Interviewer: The target is the anti-sigma factor antagonist from Lentisphaerota bacterium: MEIITEKVGTVLKMSIKGRLVVSTTEEFKNALADAVVENQQIVLDLTEMSYIDSSGLGAMVFAQQKLSEKGGELRLAGLQPKPRIVFDITKVYRIFEIFDSVDMAIESFNSNA

The starting antibody Fv, with heavy (HC) and light (LC) chains each numbered sequentially, is: VH: QVQLVQSGSELKKPGASVKVSCKASEYSFTSSSLNWVKQAPGQGFEWMGWIYVYLDKPTYAQGFTGRFVFSLDTSVSTAYLQISSLKAEDTATYYCANMYYDNRNYWGQGTTVTVSS VL: DVVMTQTPPSLPVNPGEPASISCRSSQSLEEFFGNTFLHWYLQKPGQSPQLLIYKASRRASGVPDRFSGSGSGTDFTLKISWVEAEDVGVYFCSQHDDDTWTFGGGTKLEIK

Here is the predicted structure of the unmutated complex.
Amino acid sequence: MEIITEKVGTVLKMSIKGRLVVSTTEEFKNALADAVVENQQIVLDLTEMSYIDSSGLGAMVFAQQKLSEKGGELRLAGLQPKPRIVFDITKVYRIFEIFDSVDMAIESFNSNA
Amino acid sequence: QVQLVQSGSELKKPGASVKVSCKASEYSFTSSSLNWVKQAPGQGFEWMGWIYVYLDKPTYAQGFTGRFVFSLDTSVSTAYLQISSLKAEDTATYYCANMYYDNRNYWGQGTTVTVSS
Amino acid sequence: DVVMTQTPPSLPVNPGEPASISCRSSQSLEEFFGNTFLHWYLQKPGQSPQLLIYKASRRASGVPDRFSGSGSGTDFTLKISWVEAEDVGVYFCSQHDDDTWTFGGGTKLEIK
Repeated sequence: MEIITEKVGTVLKMSIKGRLVVSTTEEFKNALADAVVENQQIVLDLTEMSYIDSSGLGAMVFAQQKLSEKGGELRLAGLQPKPRIVFDITKVYRIFEIFDSVDMAIESFNSNA
Repeated sequence: QVQLVQSGSELKKPGASVKVSCKASEYSFTSSSLNWVKQAPGQGFEWMGWIYVYLDKPTYAQGFTGRFVFSLDTSVSTAYLQISSLKAEDTATYYCANMYYDNRNYWGQGTTVTVSS
Repeated sequence: DVVMTQTPPSLPVNPGEPASISCRSSQSLEEFFGNTFLHWYLQKPGQSPQLLIYKASRRASGVPDRFSGSGSGTDFTLKISWVEAEDVGVYFCSQHDDDTWTFGGGTKLEIK
């Protein structure tokens, strides 16, 4: 599992490659925790995320809660069909703004802020 | 881009059956629930229930647990609403609707079913 | 179940004037991380509904900024800062949770 971050204006883009499961979730949780401290606008690029379980979802929910407390938001982009099933079953998609592409998610912070 | 295309309007007699289809142009409707909604002439909307597409599991709203059947043919990305033993009160426009995300909803164009003797 | 009560049922407005539509729920709507799943739709004559406002206050893509939503708990408001001819139609509030999707009775907006 690989995590890449890039600042785009005021938005932190965090790209996830591979699987978010119990064995890799701690690295992801730590990366998100660090990102939330220093950023208010985060886009999670899920274009290359192939799988997620409840531990990965829990990390995303926790980050959204922490961002919300400081007036920020975590927005998601490029959610693939297989991981999307987990979001649908758990209803977790209701917590996030989800976009088809990273560019749309980044731009969304300019139109509905 | 998701579009929901419904079958054409139908004129039926009481006691007949009708089957309304709702075809998605892309298979993105598997990622959420597909809802059926009734709008009687000059009235508001009445939620009939939904089908969770991935599990092929329907849930019917109260008042729609008898003569109404939701079904799927995922091979052609199509959902169906079947109404049996048609009554005059079934005269309405029926919509399928996909709650893709809370920030984006897709509605079919509607299928008008007219039940008259 | 939750009942959505919408007022007024009919709203004649001169072009360029503001409009306000009220929606009241029979019980306080659920919130998740500050999100209230109260939505507003417009059904233009002869068309299917289209989403205007989601989560009480967020504009859907392509919706002009003259539309705004507000409210929490049981009381919600859709405002149009100035009405245009293209705004004619029936406005519906709705809510949904895991089990139900319920709608207000509608408000017919007409140009005087």

All structures and binding outcomes here are computed, not measured.

In the first step, do HC Y100L, D102L and R104Q leave predicted binding better or worse?

Designer: Neither; it looks about equal. In CDR-H3, L100 still packs against the target's R84 but cannot hydrogen-bond to it, and Q104 gives up the salt bridge to target D100. L102 adds packing against target R94, which may offset those losses. The starting design remains the current lead.

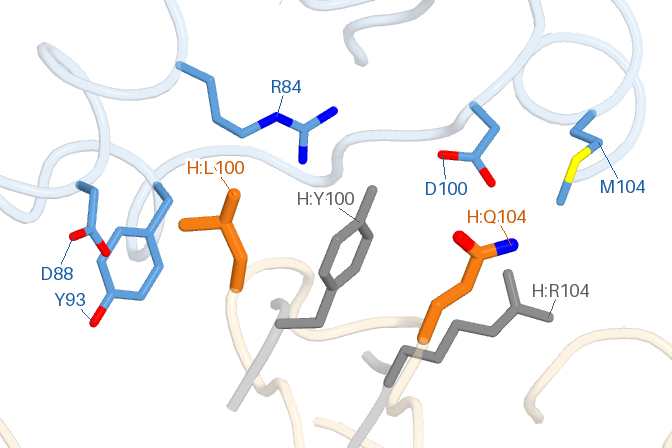
HC Y100L and R104Q near target R84, Y93 and D100, with old side chains gray, new ones orange and target residues blue. Here and below, any dashes link polar atoms that lie close in one sampled model; the text counts only contacts that most of the models share.

Interviewer: Is HC R104Q with LC F33Y and H96N expected to increase affinity?

Designer: Yes, an increase is expected. Y33 in CDR-L1 keeps its contacts with target Q65 and I95 and also reaches V61. N96 in CDR-L3 still hydrogen-bonds to target R94, now through backbone too, and LC D99 gains a salt bridge to target K91. These gains may outweigh the lost HC R104 salt bridge. All three mutations enter the current lead.

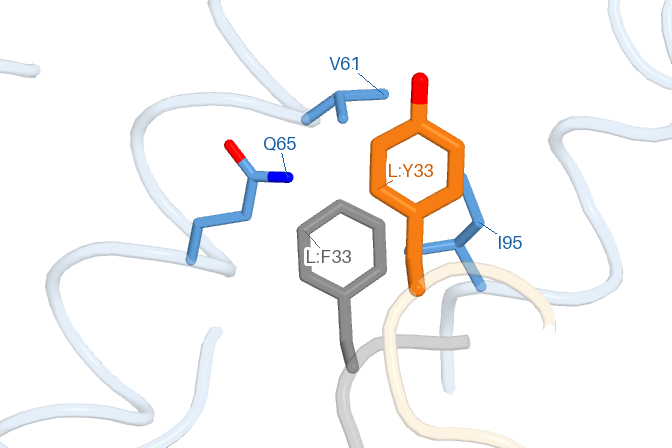
LC F33Y beside target V61, Q65 and I95.

Interviewer: With HC N103P and LC F37W, is the variant predicted to bind more tightly than the current lead?

Designer: No, far less tightly, and it has no reliable docked position. HC N103 had touched target E97 and hydrogen-bonded to the I98 backbone, while LC F37 lay against R94. Proline could disturb the loop, or tryptophan could crowd R94; this step cannot separate them.

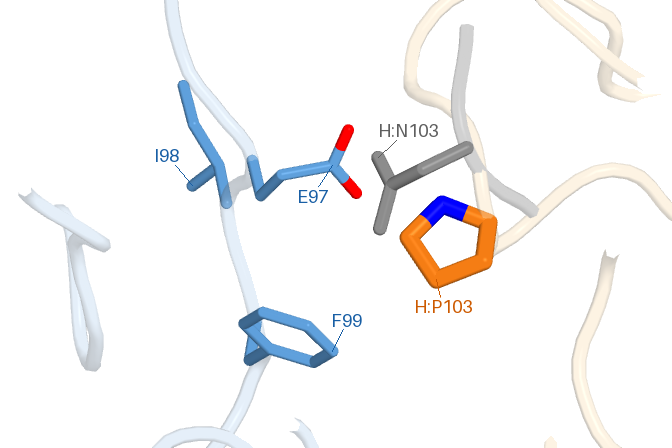
HC N103P, overlaid on the earlier design's pose, near target E97, I98 and F99.

Interviewer: Up, down or flat: how do HC D102L and N103P affect modelled binding?

Designer: Up, by a lot. Position 102 trades the salt bridge it had formed with target R94 for a backbone-to-backbone hydrogen bond with I98, and P103 rests against E97 and F99. HC S32 and Y101 gain hydrogen bonds to target D88. Proline may hold CDR-H3 in a shape suited to the target's strand, though the credit belongs to the pair. Both join the current lead.

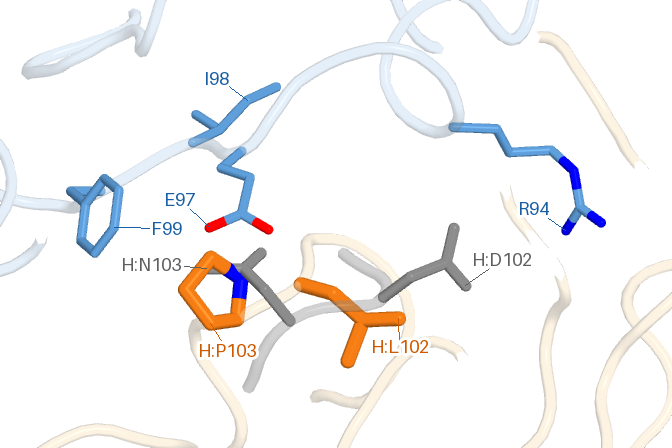
HC D102L and N103P with target R94, E97, I98 and F99.

Interviewer: So if I introduce HC L102I and P103L with LC D97R, does predicted binding go down?

Designer: Yes, it drops steeply. L103 still lies along the target's strand, but I102 loses the backbone bond to I98. Branching close to the backbone, together with losing proline, may reshape the loop. LC R97 keeps its backbone bond to target R94, though it puts a positive charge near that arginine.

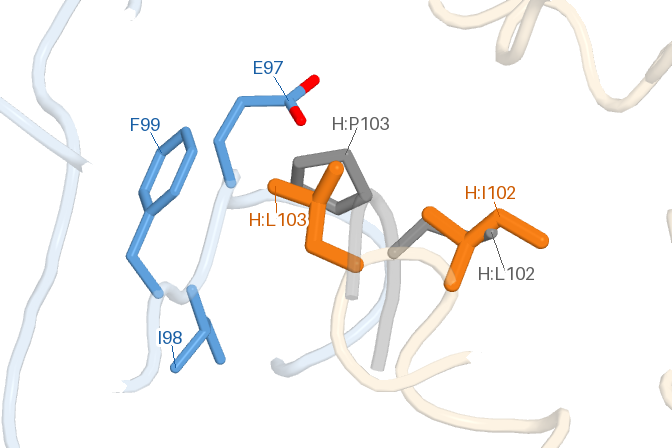
HC L102I and P103L by target E97, I98 and F99.

Interviewer: Do HC Y52N, Y100V and P103Y make the prediction better or worse?

Designer: Much worse. In CDR-H2, N52 loses the tyrosine's hydrogen bond and packing with target D88. V100 still touches target Y93, and Y103 bonds to the backbone of target F96 and I98, but HC L102's backbone bond disappears. New contacts apparently do not replace the old arrangement.

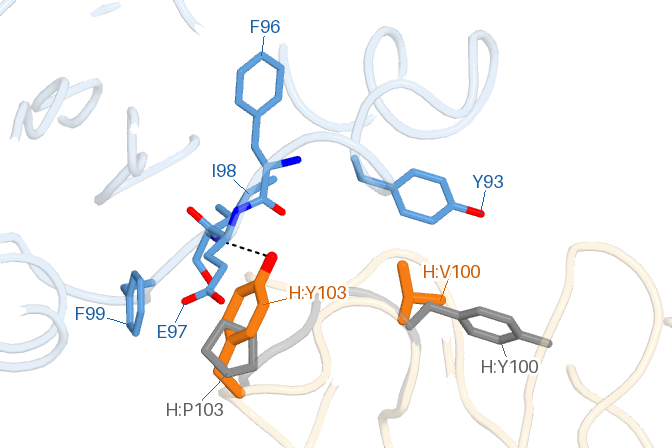
HC Y100V and P103Y near target Y93 and the F96 to F99 stretch.

Interviewer: Should we expect higher affinity from HC T30K with LC R59M and N96F?

Designer: No, a large decrease is expected. HC T30 in CDR-H1 had packed against target P81 and bonded through its backbone to R84; lysine only grazes P81. LC F96 loses the backbone bond to target R94. LC position 59 is marginal either way, so the other two mutations seem likelier causes.

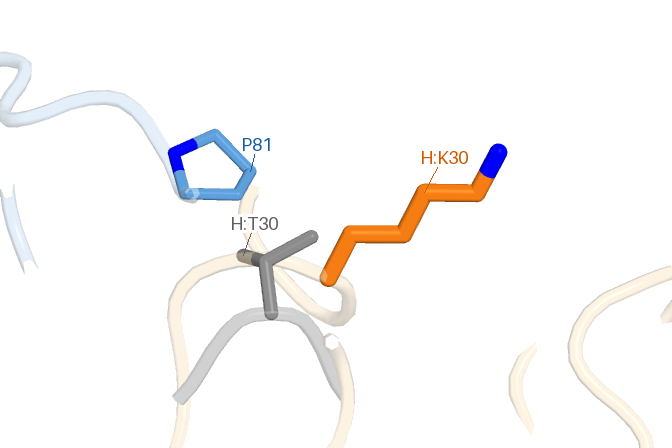
HC T30K next to target P81.

Interviewer: Does HC Y52N with Y100M and Y106N give tighter modelled binding?

Designer: No, it is weaker. N52 keeps a hydrogen bond to target D88 but not the packing, M100 only brushes target Y93, and N106 loses both the bond and the packing with target D100. Each mutation removes an aromatic ring, so lost surface contact is a plausible cause.

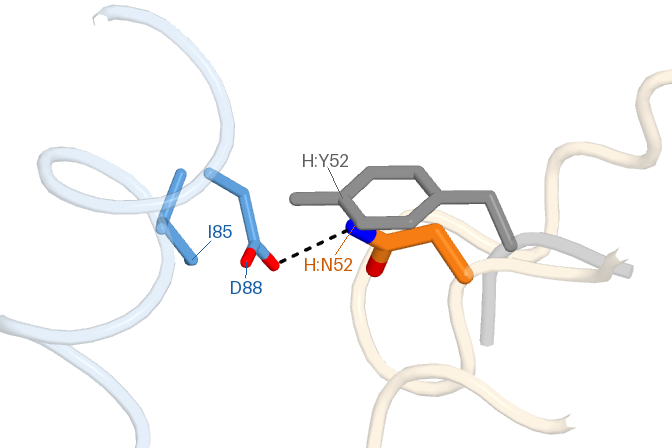
HC Y52N with target I85 and D88.

Interviewer: Up, down or flat for predicted binding with HC Y54F and Y101W?

Designer: Sharply down. F54 packs against target I85 as tyrosine did. W101 reaches further, to target L79 and F87, and still bonds to D88, but loses the bond to the R84 backbone. The hydrogen bonds from HC S32 and L102 go too, suggesting that the larger ring displaces its neighbours.

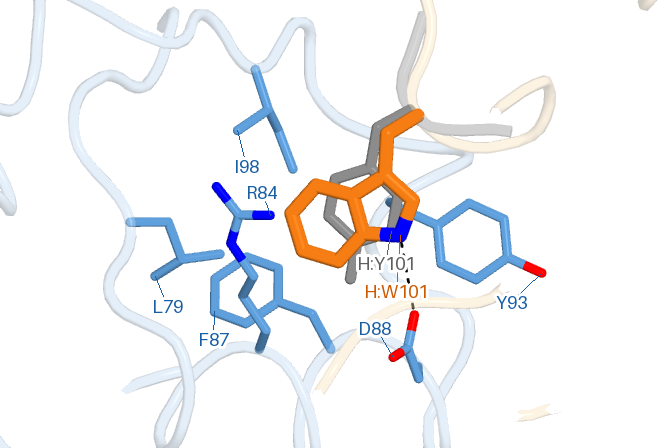
HC Y101W among target L79, R84, F87, D88, Y93 and I98.

Interviewer: If I introduce HC Y101V and L102H with LC F37W, does computed binding fall?

Designer: Yes, heavily, and the placement becomes uncertain. Valine cannot match Y101's reach across target R84, D88, Y93 and I98, and histidine changes the residue that pairs with the I98 backbone. Both variants carrying LC F37W lack a dependable pose, which casts suspicion on it without isolating it.

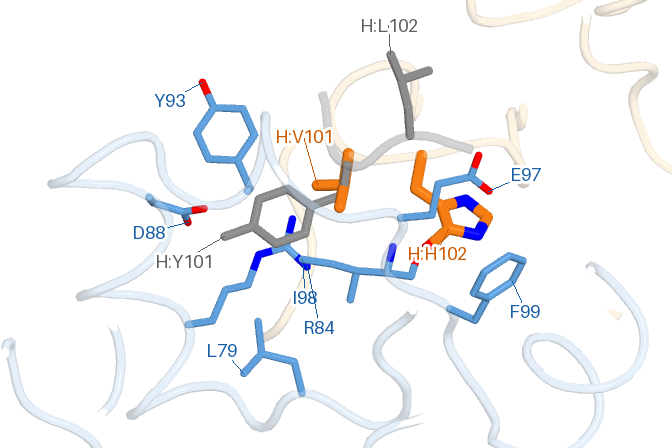
HC Y101V and L102H near target R84, D88, Y93 and I98.

Interviewer: Is the forecast better or worse with HC Q104R and Y106L plus LC K55E?

Designer: Far worse, with no trustworthy pose, so I can only infer why. Q104 had lain against target F99 and D100, and leucine cannot supply Y106's hydrogen bond to D100. In CDR-L2, E55 would put a negative charge close to target E97.

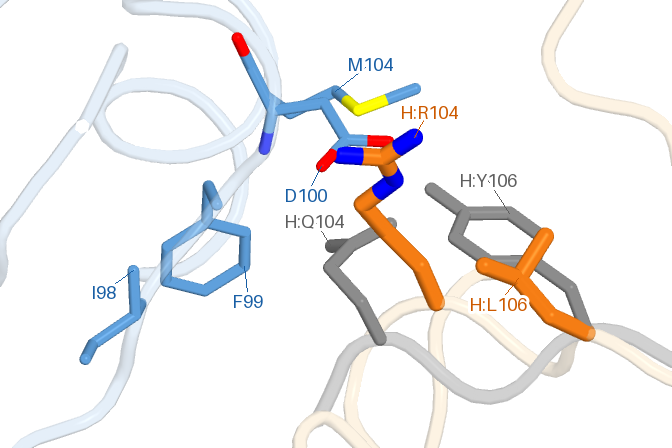
HC Q104R and Y106L, overlaid on the earlier design's pose, near target F99, D100 and M104.

Interviewer: Is HC T30D with LC N35T and F37G expected to raise affinity?

Designer: No, a large fall is expected. HC D30 scarcely reaches target P81. In CDR-L1, T35 loses the hydrogen bond to the target's R94 backbone, and G37 has no side chain to support that arginine. HC S32 and Y52 also let go of target D88, so the disruption spans both chains.

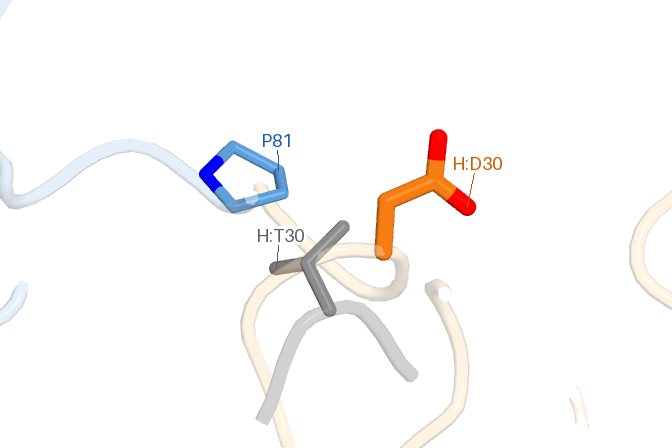
HC T30D beside target P81.

Interviewer: Would HC Y52N and Q104P bind more tightly in the model?

Designer: No, much less tightly. N52 hardly meets target D88, and P104 loses glutamine's packing against target F99 and D100. A second consecutive proline may constrain CDR-H3 in an unsuitable shape.

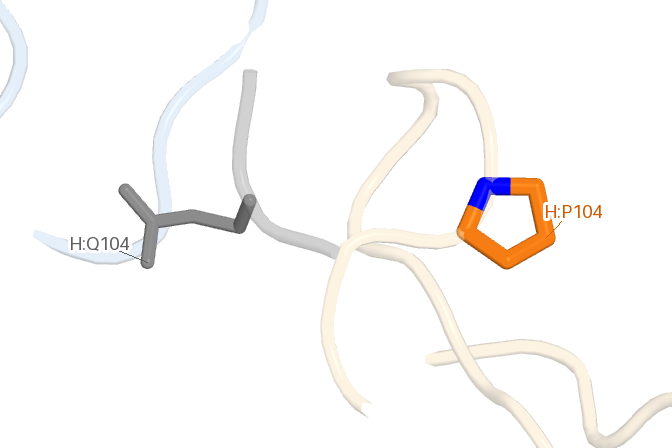
HC Q104P, with the old binder overlaid on the new pose and no target residue close enough to draw.

Interviewer: Which way does predicted binding move with HC Y52N and LC D97L?

Designer: Down. N52 hydrogen-bonds to target D88 without packing on it. LC L97 retains the backbone bond to target R94, but LC F32 loses contact with R94 and I95, and LC Y33 with V61. Asparagine at HC 52 never reproduces the ring's packing, though it always comes with other mutations.

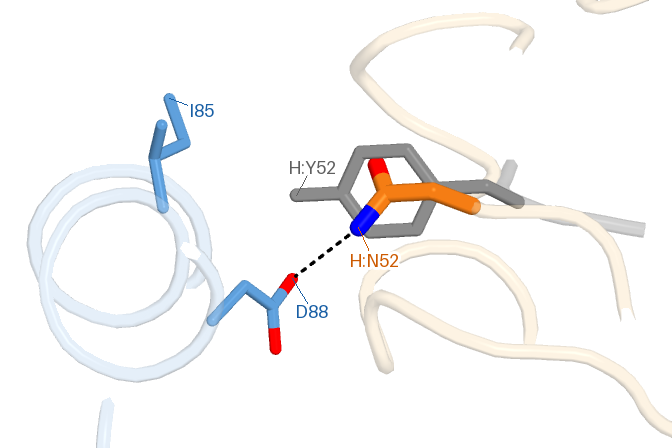
HC Y52N near target I85 and D88.

Interviewer: If I make HC Y101F and Y106L, does modelled binding go down?

Designer: Yes, a long way. F101 keeps the packing against target R84, Y93 and I98, but without a hydroxyl it bonds to neither D88 nor the R84 backbone. L106 loses target D100, and the contacts of HC Y52 and L102 go as well. Hydrophobic bulk alone seems insufficient here.

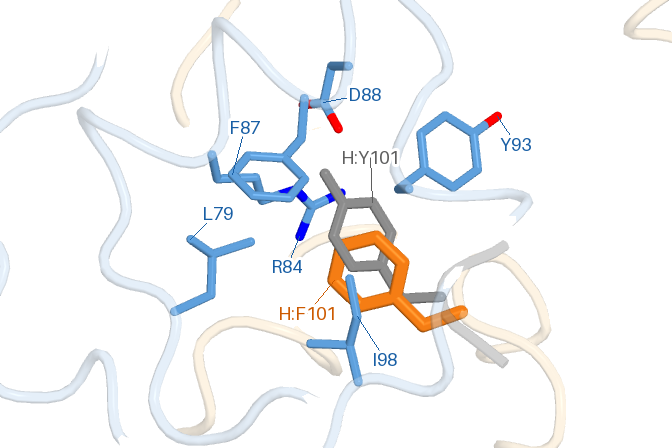
HC Y101F among target R84, D88, Y93 and I98.

Interviewer: Do HC Y52V and P103R leave predicted binding better or worse?

Designer: Far worse. V52 only skims target D88. R103 forms a salt bridge with target E97 but also approaches the positively charged R75. The binder shifts, and HC Y101 loses its hold on target R84, which may cost more than the salt bridge provides.

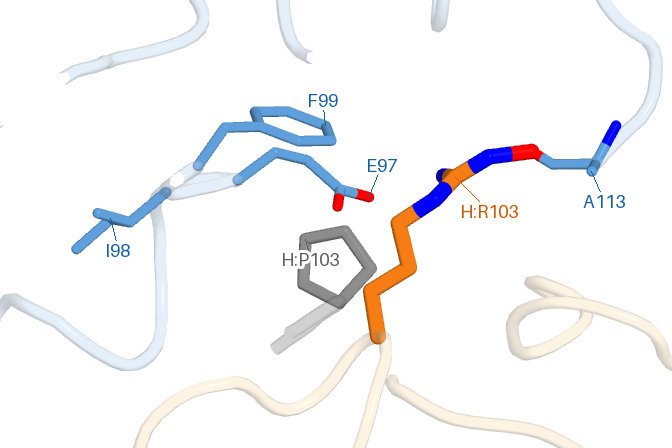
HC P103R by target E97, I98 and F99.

Interviewer: Is an affinity gain expected from HC Y100P and L102F with LC Y33F?

Designer: No, a decrease is expected. P100 still touches target Y93, F102 keeps the backbone bond to I98, and LC F33 adds Q64 and Q65 to its contacts with V61 and I95. LC D99 loses its salt bridge to target R94, but otherwise the contacts explain little.

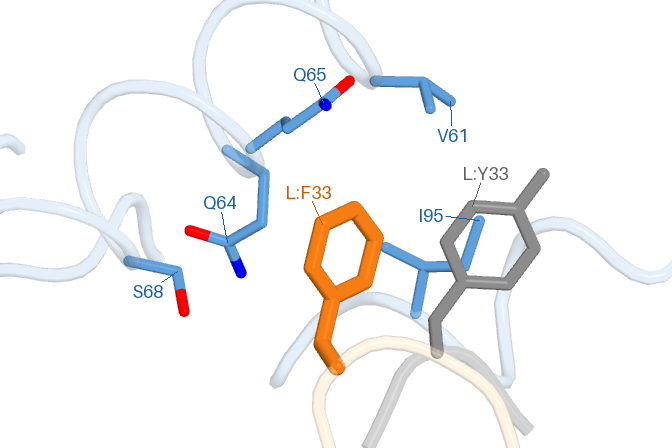
LC Y33F beside target V61, Q64, Q65 and I95.

Interviewer: Which design comes out best overall?

Designer: The one from step four, carrying HC D102L, N103P and R104Q with LC F33Y and H96N. It has a confidently modelled interface and is predicted to bind far better than the start.

Its sequence is: VH: QVQLVQSGSELKKPGASVKVSCKASEYSFTSSSLNWVKQAPGQGFEWMGWIYVYLDKPTYAQGFTGRFVFSLDTSVSTAYLQISSLKAEDTATYYCANMYYLPQNYWGQGTTVTVSS VL: DVVMTQTPPSLPVNPGEPASISCRSSQSLEEFYGNTFLHWYLQKPGQSPQLLIYKASRRASGVPDRFSGSGSGTDFTLKISWVEAEDVGVYFCSQNDDDTWTFGGGTKLEIK

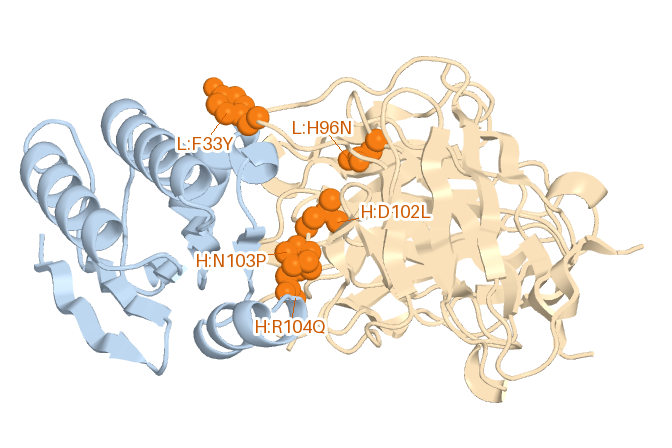
The final complex, with the target pale blue, the binder pale orange and side chains that differ from the start as orange spheres.

Interviewer: What does this target want from a binder?

Designer: Judging from mutations made in groups, the predictions favor tyrosines that both pack and hydrogen-bond: HC Y101 among target R84, D88, Y93 and I98, HC Y52 at D88, and HC Y106 at D100. Along the target's E97 to F99 strand, they favor HC L102 for backbone pairing, followed by rigid P103 and neutral Q104. Small HC T30 suits target P81.

On the light chain, they favor surrounding target R94 with aromatic F32 and F37, hydrogen bonds from N35, N96 and D97, and acidic D99, which also pairs with K91. LC Y33 covers target V61 and I95, while LC Y54 and R58 meet E97.

The predictions argue against shrinking those HC tyrosines, resizing LC F37, replacing HC P103, or placing like charges beside target R75, R94 or E97. Extra contacts tend not to help when the hydrogen bonds to target R84, D88 and I98 are disturbed.